# Nanobody variants against a YcxB-like protein

The target is a YcxB-like protein domain-containing protein from Bacteroidota bacterium.

Target sequence: MDNMKFISERVSVAETKDAISIVIAPDTEPLKQTLLSTWVVFWSAAGLIVLSQLFGDYDREQKTFMFVWLLFWAYFEYISVYAWLWKKYGLEKIAVKEGKFFYKRSLKGKGKTHVFAKPSQENIKIEEVDENSLTSSLNKSYWIVGGEIIFVNSFTNKLKLGIKLNNNEAALVLKLIKKHL

Starting nanobody, numbered sequentially along the chain: QVQLVESGGGVVQPGRSLRLSCAASGSIYLTIKDGWYRQAPGKQRELVASISFINGGINYADSVKGRFTISRDNSKNTMYLQMNSLKPEDTAVYYCYARLVEFDEKNKLDEYNYWGQGTQVTVSS

In silico complex, binder last:
Amino acid sequence: MDNMKFISERVSVAETKDAISIVIAPDTEPLKQTLLSTWVVFWSAAGLIVLSQLFGDYDREQKTFMFVWLLFWAYFEYISVYAWLWKKYGLEKIAVKEGKFFYKRSLKGKGKTHVFAKPSQENIKIEEVDENSLTSSLNKSYWIVGGEIIFVNSFTNKLKLGIKLNNNEAALVLKLIKKHL
Amino acid sequence: QVQLVESGGGVVQPGRSLRLSCAASGSIYLTIKDGWYRQAPGKQRELVASISFINGGINYADSVKGRFTISRDNSKNTMYLQMNSLKPEDTAVYYCYARLVEFDEKNKLDEYNYWGQGTQVTVSS
């Protein structure tokens, strides 16, 4: 039986007596998504321009600098493209059935499923992150895939989920997960 | 395994209304997208209306915009298509469609597309 319910615009829940399924959609905003797309285009163009200059008439030291810069460019290109794809095609999927916890961070339906057989109630929690930290501010930004707020610890694994959920959404999701463990 | 069952089709006169229902049954799942498609004789199946969770939007074909309304009753786990001001060109087999997150036998949270068997809607004098 599917008792589908929207907790928020981003969080949908289907609950039965014995199981629960939760889907969390990416946070999206039309203006910011347009800015992200524009940034990806310009950053890609900048890298291609620098790459083309490696064939130009420059000395060895200048070409070495260009190559090192291209390594950094490639890293940030990956981060930006992944964020763009996540905003368009990403889903966080959670299921709890028969005391087992399942989590999948999927992109167009593809991804790795994490299975935790018997997580204890104390090992699933909302962790407060230092709001004054530069790392925390960057992880919550629209431009990267981050800002997970719910943490699941097991003997062998630590799992982060709830990308950019607000505190109310995270509390409800956590309560529902614990109810079926 | 999830199954979609349509109901509410039939023969009606032009200008009248019908309400199609699509009920989902089976194992635990969560809907990502619901929709209605139709296929007239000799034509390709076309989208009529859809509700998407990811995009948060309802989408209608231009030919039915303003006349058809898609909705979902989560307490009954049923999707509806209210078809008002029916025209003879609306005559087709209407298919319920859903893209679901389902817990498969390998403990995976995969997405699957499901189709109903179809229900005939005939609009004639």

All structures and effects described here were computed rather than measured, by comparing predicted interfaces.

## 1. Asn107 to Ser and Leu109 to Val

With the starting nanobody as the reference, changing Asn107 to Ser and Leu109 to Val in CDR3 was predicted to weaken binding greatly. Asn107 had rested against target Phe102. Leu109 had lain among target Lys93, Ile94, Phe102, Tyr103 and Lys104, hydrogen-bonding to both lysines through its backbone. The variant could not be placed reliably, so the damage could not be traced to either shortened side chain.

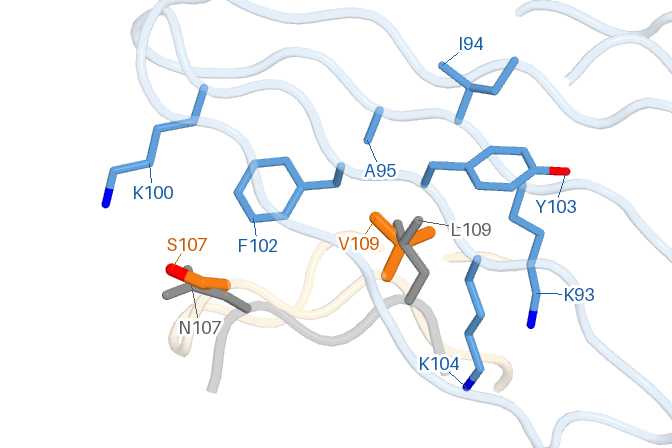
Leu109 to Val and Asn107 to Ser near target Lys93, Phe102 and Lys104, with old side chains gray, new ones orange and target residues blue. Each close-up shows one of several predicted models, with close polar atoms joined by dashes; the text goes by what most predictions agree on, which may be fewer bonds.

## 2. Leu109 to Glu and Glu111 to Asn

Pairing Leu109 to Glu with Glu111 to Asn was predicted to weaken binding. Glu111, also in CDR3, had touched target Gly109 and formed a salt bridge with target Lys93, which neutral Asn cannot reproduce. The new acid two residues away evidently did not rescue the variant, which had no dependable pose.

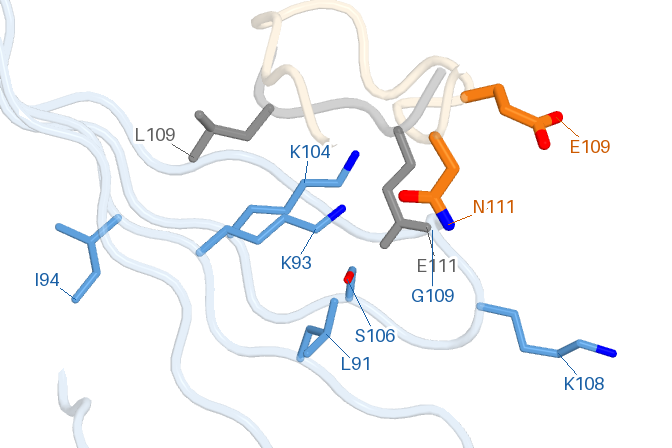
Leu109 to Glu and Glu111 to Asn near target Lys93 and Lys104, with the variant laid onto the earlier pose.

## 3. Tyr29 to Phe and Glu111 to Gly

Tyr29 to Phe in CDR1, together with Glu111 to Gly, was predicted to weaken binding sharply. Tyr29 had only grazed target Asp2 and Ala14, whereas Gly removed the whole side chain that paired with target Lys93. That made position 111 the likelier cause, although the variant's placement was too uncertain to show it.

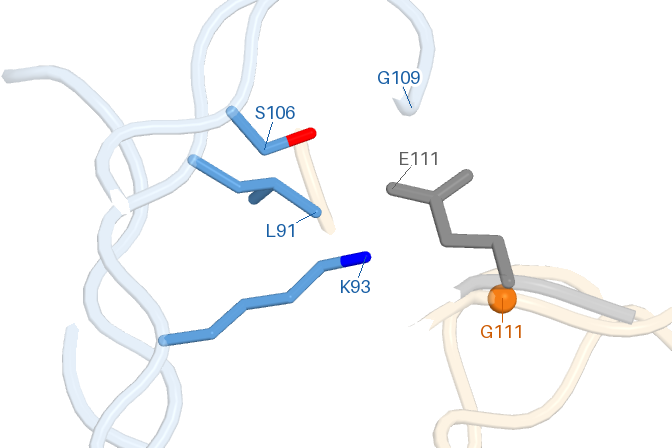
Glu111 to Gly beside target Leu91, Lys93, Ser106 and Gly109.

## 4. Ile54 to Leu and Asn107 to Ser

Predicted binding was essentially unchanged by Ile54 to Leu in CDR2 plus Asn107 to Ser. Leu54 kept the hydrophobic contact with target Leu91, while Ser107 let go of target Phe102. Elsewhere, CDR3 traded a backbone hydrogen bond to target Lys104 for one to Thr113, and binder Glu105 came near the like-charged target Glu98. Since Ser107 was tolerated here, suspicion for the first variant shifted toward Val109.

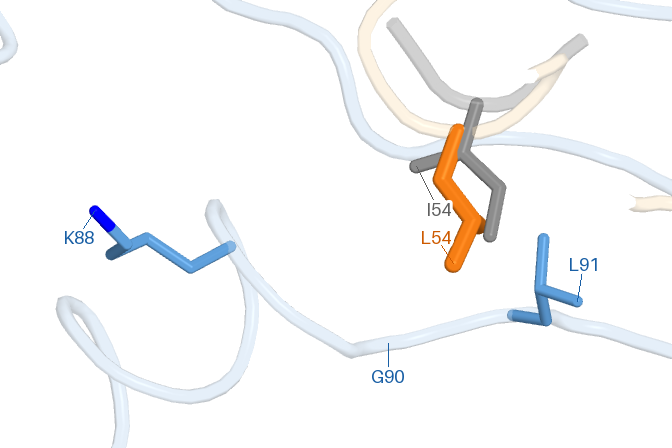
Ile54 to Leu near target Lys88, Gly90 and Leu91.

## 5. Tyr29 to Phe

On its own, Tyr29 to Phe made no appreciable difference to predicted binding. Phe skimmed target Asp2 and Ala14 just as Tyr had, so the hydroxyl seemed dispensable. This pointed to Gly111 as the source of the loss in variant 3.

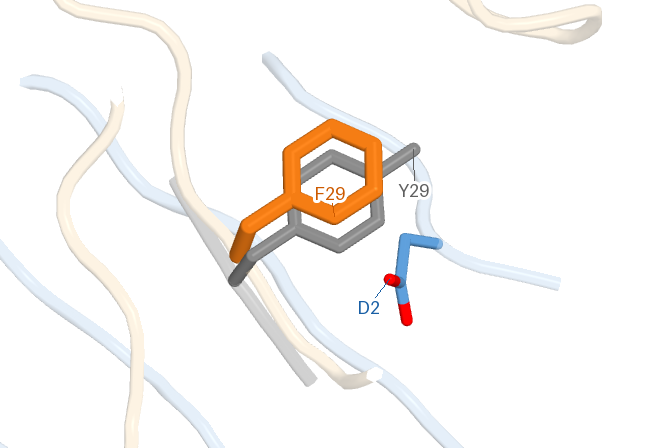
Tyr29 to Phe near target Asp2.

## 6. Lys33 to His and Phe53 to Pro

Combining Lys33 to His in CDR1 with Phe53 to Pro in CDR2 left predicted binding about level. Neither Lys33 nor His33 engaged the target consistently. Pro53 kept target Phe6 but gave up Ser12 and Ala25, and binder Ile54 slipped off target Leu91. A large aromatic ring at position 53 therefore looked unnecessary.

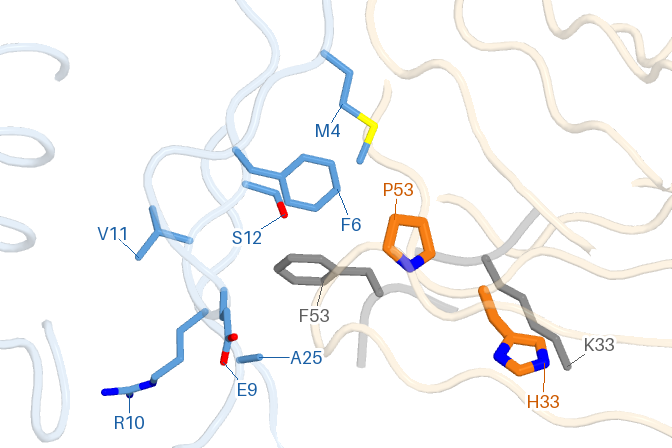
Phe53 to Pro and Lys33 to His, with target Met4, Phe6, Ser12 and Ala25.

## 7. Asn55 to Tyr and Glu105 to Asp

Asn55 to Tyr in CDR2, with Glu105 to Asp in CDR3, was predicted to strengthen binding, and this variant became the reference. Asn55 had made no lasting contact, but the larger Tyr ring reached target Leu91. Binder Val101 also picked up target Val23. Position 105 stayed clear of the target with either acid, so added hydrophobic contact was the plausible explanation, though the edits were not separated.

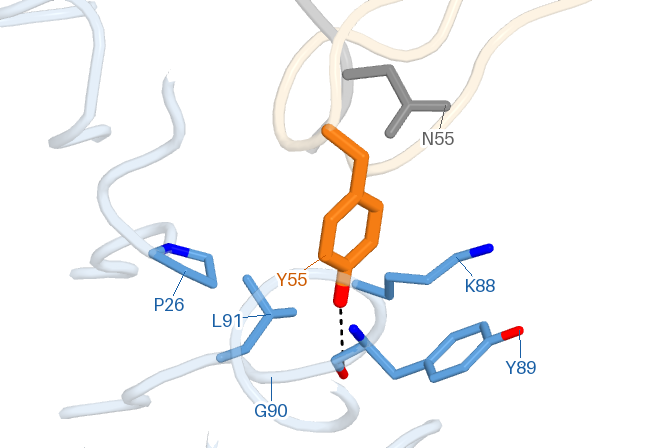
Asn55 to Tyr among target Pro26, Tyr89, Gly90 and Leu91.

## 8. Phe53 to Tyr

Changing Phe53 to Tyr had little effect on predicted binding. The ring kept target Phe6 and added Met4, and binder Ile54 gained target Val23. In CDR1, however, Ile28 lost target Ala14 and Leu30 lost target Ser21, so the gains and losses may have cancelled.

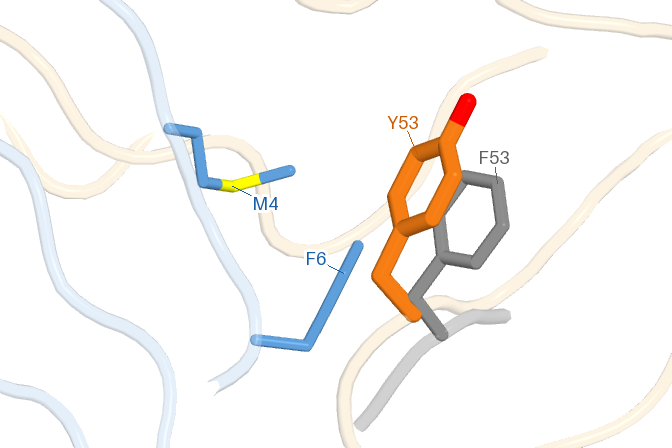
Phe53 to Tyr beside target Met4 and Phe6.

## 9. Leu30 to Gly and Phe53 to Tyr

When Leu30 to Gly in CDR1 accompanied Phe53 to Tyr, the variant was predicted to weaken binding. Leu30 had covered target Met4 and the strand residues Ser12, Val13, Ala14, Ser21, Ile22 and Val23. Gly offered only a backbone hydrogen bond to Ser21, and binder Ile28 lost target Ala14. Tyr53 still met target Phe6 and had been neutral alone, so uncovering this largely nonpolar patch probably caused the loss.

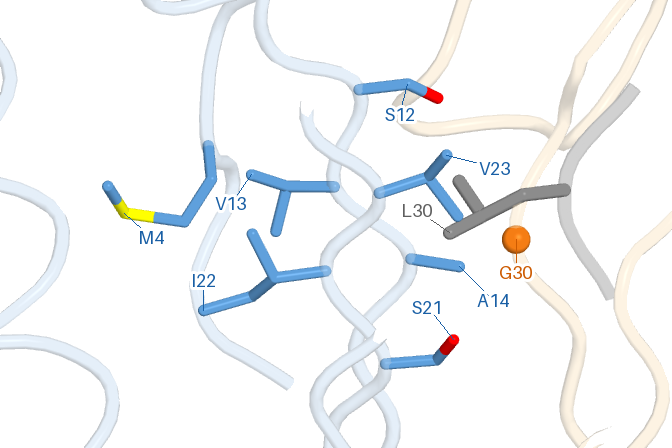
Leu30 to Gly over target Met4, Ser12 to Ala14 and Ser21 to Val23.

## 10. Leu30 to Lys and Asp110 to Gln

Leu30 to Lys with Asp110 to Gln in CDR3 was predicted to weaken binding severely. Lys brought a charge to the position that had covered the nonpolar patch, while neutral Gln could not keep Asp110's salt bridge with target Lys104. Either could have been costly, and no trustworthy pose emerged to distinguish them.

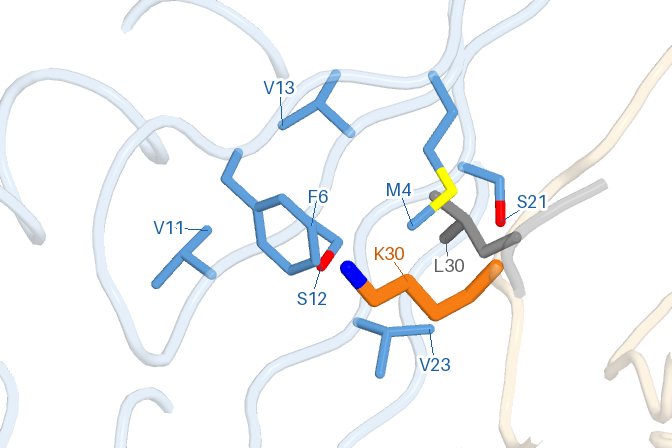
Leu30 to Lys near target Met4, Val13 and Val23, with the variant laid onto the earlier pose.

## 11. Tyr29 to Leu and Asp110 to Thr

The combination of Tyr29 to Leu and Asp110 to Thr was predicted to weaken binding substantially. Tyr29 had only brushed target Ala14, so removing the charge opposite target Lys104 was the more obvious suspect. The pose was again unresolved, however, and the aromatic ring at 29 might have supported the shape of CDR1.

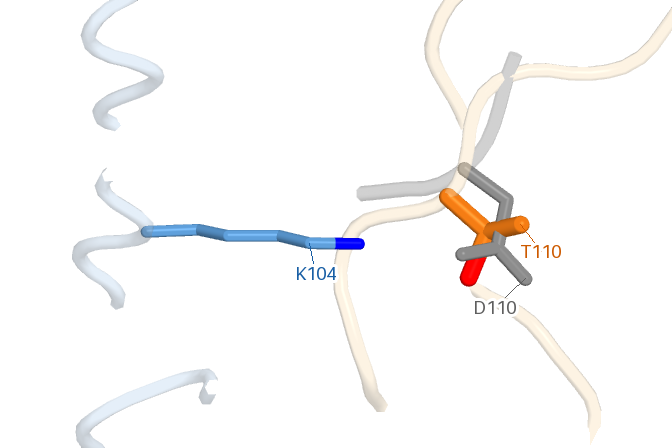
Asp110 to Thr opposite target Lys104.

## 12. Asn107 to Phe and Leu109 to Trp

Introducing Asn107 to Phe and Leu109 to Trp left predicted binding roughly where it was. Phe107 extended from target Phe102 to Lys97 and Glu98. Trp109 added target Ile94, Ala95 and Thr113 but lacked Leu's backbone hydrogen bond to Lys93. Binder Ile28 lost target Ala19, and Asp110 lost its bridge to target Lys104. Extra bulk thus brought no net benefit, and that bridge was apparently not indispensable.

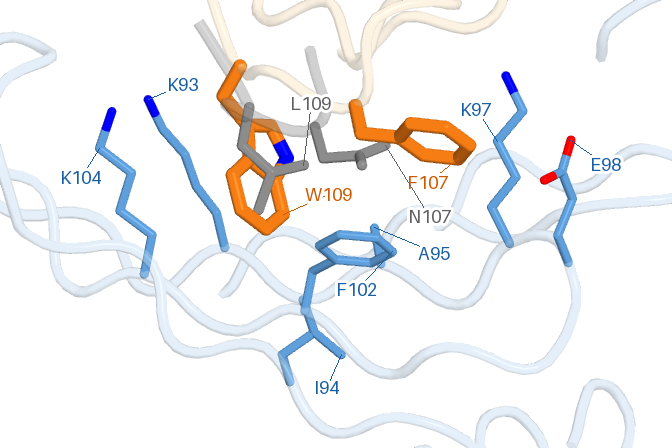
Leu109 to Trp and Asn107 to Phe against target Lys93, Ala95, Lys97 and Phe102.

## 13. Glu111 to His

The single edit Glu111 to His was predicted to weaken binding dramatically. His lacks the carboxylate that had paired with target Lys93, and the nanobody no longer settled into a convincing pose. With no second edit involved, this was the clearest evidence that Glu111 anchored CDR3.

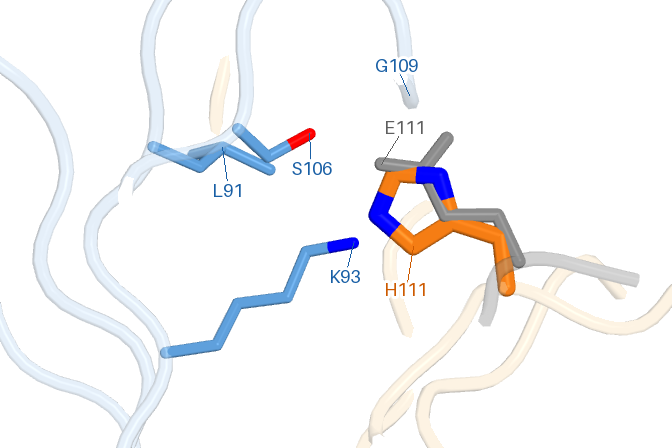
Glu111 to His near target Leu91, Lys93, Ser106 and Gly109.

## 14. Leu109 to Gly

Predicted binding held about steady with Leu109 to Gly. The side-chain contacts vanished, but the backbone kept its hydrogen bond to target Lys93 and gained one to Lys104. Binder Phe103 added contact with target Lys93 and a backbone bond to Lys97, while CDR1 lost some contacts and gained another. Position 109 may therefore work mainly through its backbone. Lost bulk alone could not explain variant 1, where branched Val perhaps disturbed the loop's geometry.

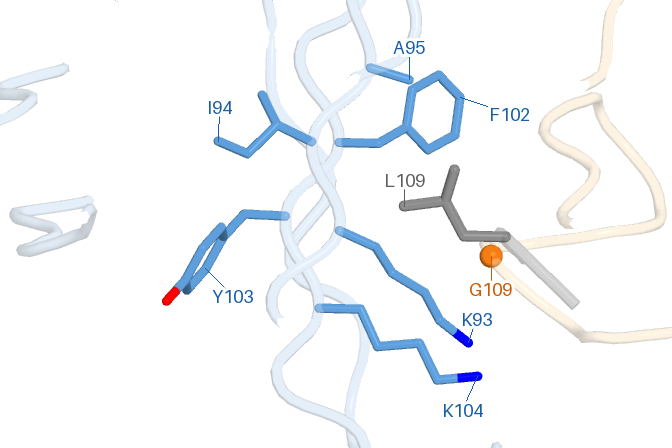
Leu109 to Gly alongside target Lys93, Ile94, Phe102 and Lys104.

## 15. Tyr55 to Asp and Glu111 to Asp

Making both Tyr55 to Asp and Glu111 to Asp was predicted to weaken binding. The first edit replaced the ring against target Leu91 with a small acid. The second kept the charge facing target Lys93 but shortened its reach by one carbon. Reach may matter as well as charge, though the paired edits and an uncertain pose left that open.

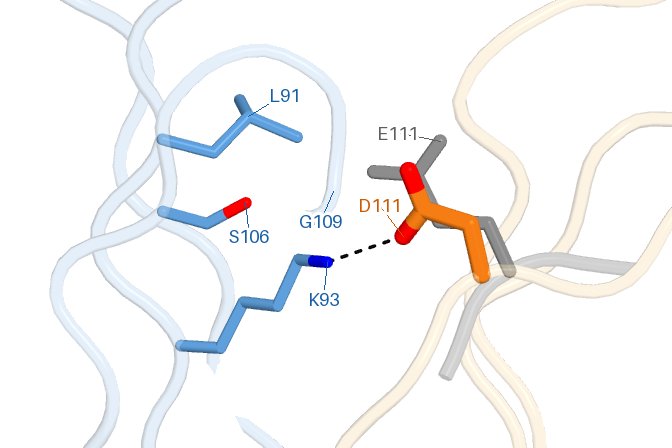
Glu111 to Asp near target Leu91, Lys93, Ser106 and Gly109.

## 16. Leu30 to Ile

Leu30 to Ile was predicted to strengthen binding, and the variant became the reference. Ile touched the same target residues as Leu, from Met4 to the strands bearing Val13 and Val23, while binder Ile54 lost target Ala25. The contacts did not explain the gain. Moving the branch nearer the backbone may have given a closer fit.

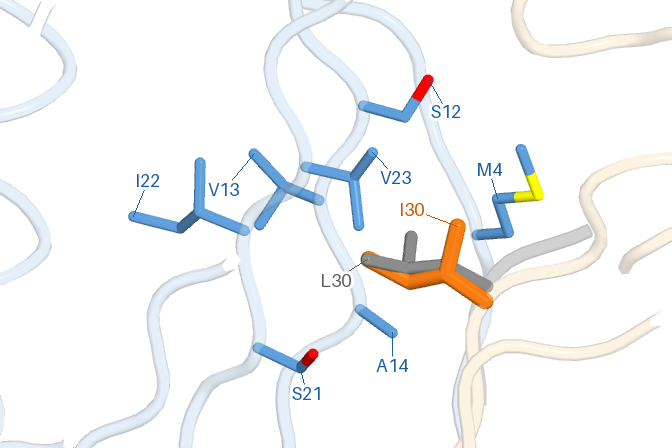
Leu30 to Ile over target Met4, Ser12 to Ala14 and Ser21 to Val23.

## 17. Ile28 to Lys and Tyr55 to Lys

Ile28 to Lys in CDR1 plus Tyr55 to Lys was predicted to weaken binding. Ile28 had nestled against target Ala14, Ala19, Ile20 and Ser21, whereas Lys28 made only a backbone hydrogen bond to Asp2. Tyr55 had contacted target Leu91 and hydrogen-bonded to the Gly90 backbone, but Lys55 merely grazed target Glu9 and Thr28. CDR3 contacts also shifted, and a new salt bridge from Asp105 to target Lys97 did not make up the loss. Charged side chains probably suited one or both nonpolar sites poorly.

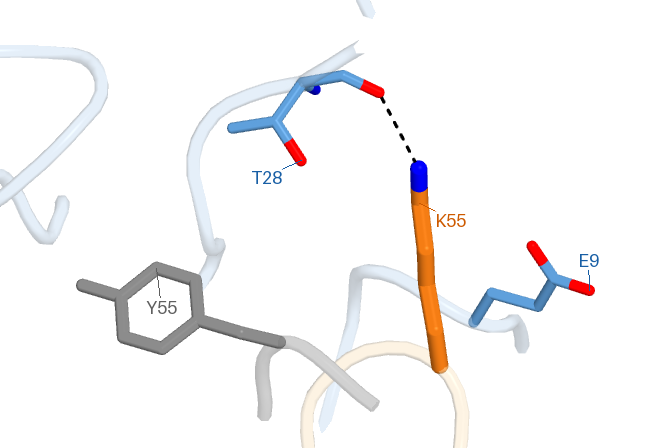
Tyr55 to Lys near target Glu9 and Thr28, with the old binder laid onto the new pose.

## 18. Ile28 to Leu and Phe53 to Pro

Together, Ile28 to Leu and Phe53 to Pro were predicted to strengthen binding, and both were kept. Leu28 retained Ile's contacts and also reached target Thr16. Pro53 stayed against target Phe6 and added Met4. Pro53 had been neutral in variant 6, which hinted at Leu28, but the background differed and neither edit was tested alone.

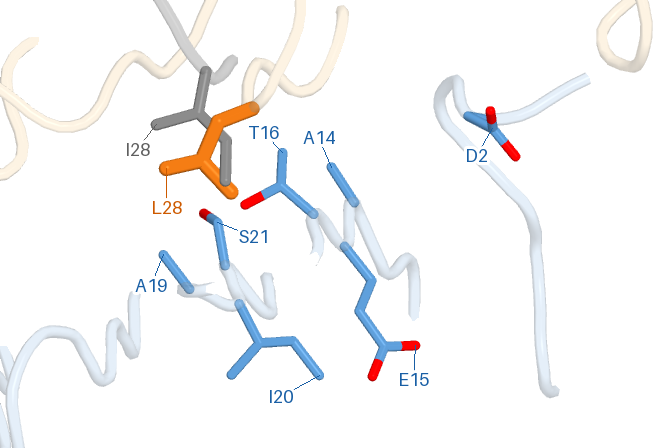
Ile28 to Leu among target Ala14, Thr16, Ala19, Ile20 and Ser21.

## What the predictions favor

Variant 18 was the best overall, carrying Ile28 to Leu, Leu30 to Ile, Phe53 to Pro, Asn55 to Tyr and Glu105 to Asp. It was predicted to bind far more strongly than the starting nanobody, with moderate confidence in the modelled interface.

Final nanobody: QVQLVESGGGVVQPGRSLRLSCAASGSLYITIKDGWYRQAPGKQRELVASISPIYGGINYADSVKGRFTISRDNSKNTMYLQMNSLKPEDTAVYYCYARLVEFDDKNKLDEYNYWGQGTQVTVSS

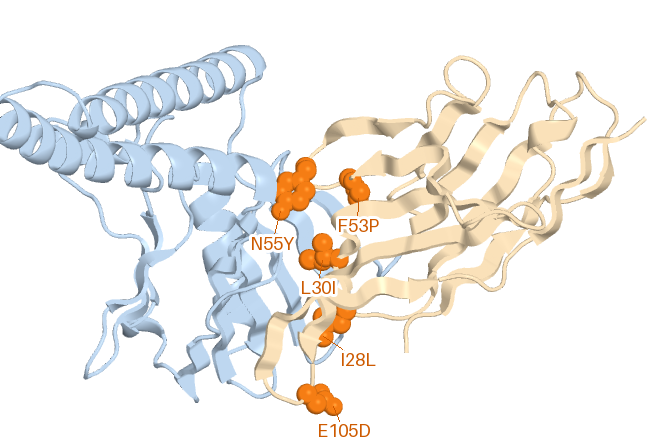
The final complex, with the target pale blue, the binder pale orange and side chains that differ from the start as orange spheres.

In CDR1, the predictions favored branched hydrophobic side chains: Ile30 over target Val13, Ile22 and Val23, and Leu28 beside target Ala14, Ala19 and Ile20. In CDR2, they favored Tyr55, which in the final model lay against target Pro26, Tyr89 and Leu91 and hydrogen-bonded to the Tyr89 and Gly90 backbone. Position 53 accepted Pro or an aromatic ring against target Phe6.

In CDR3, they favored acids facing the target's lysines, above all Glu111 opposite Lys93, since every variant replacing it was predicted to weaken binding. The case was less certain for Asp110 opposite target Lys104 and Asp105 opposite target Lys97. Binder Val101 and Phe103 supplied further nonpolar contact but were never varied, while position 109 tolerated Leu, Gly or Trp.

The changes to avoid, on these predictions, were replacing Glu111 or stripping the side chain from position 30. Paired edits also argued, less firmly, against charges at 28, 30 and 55, Val at 109 and neutral residues at 110.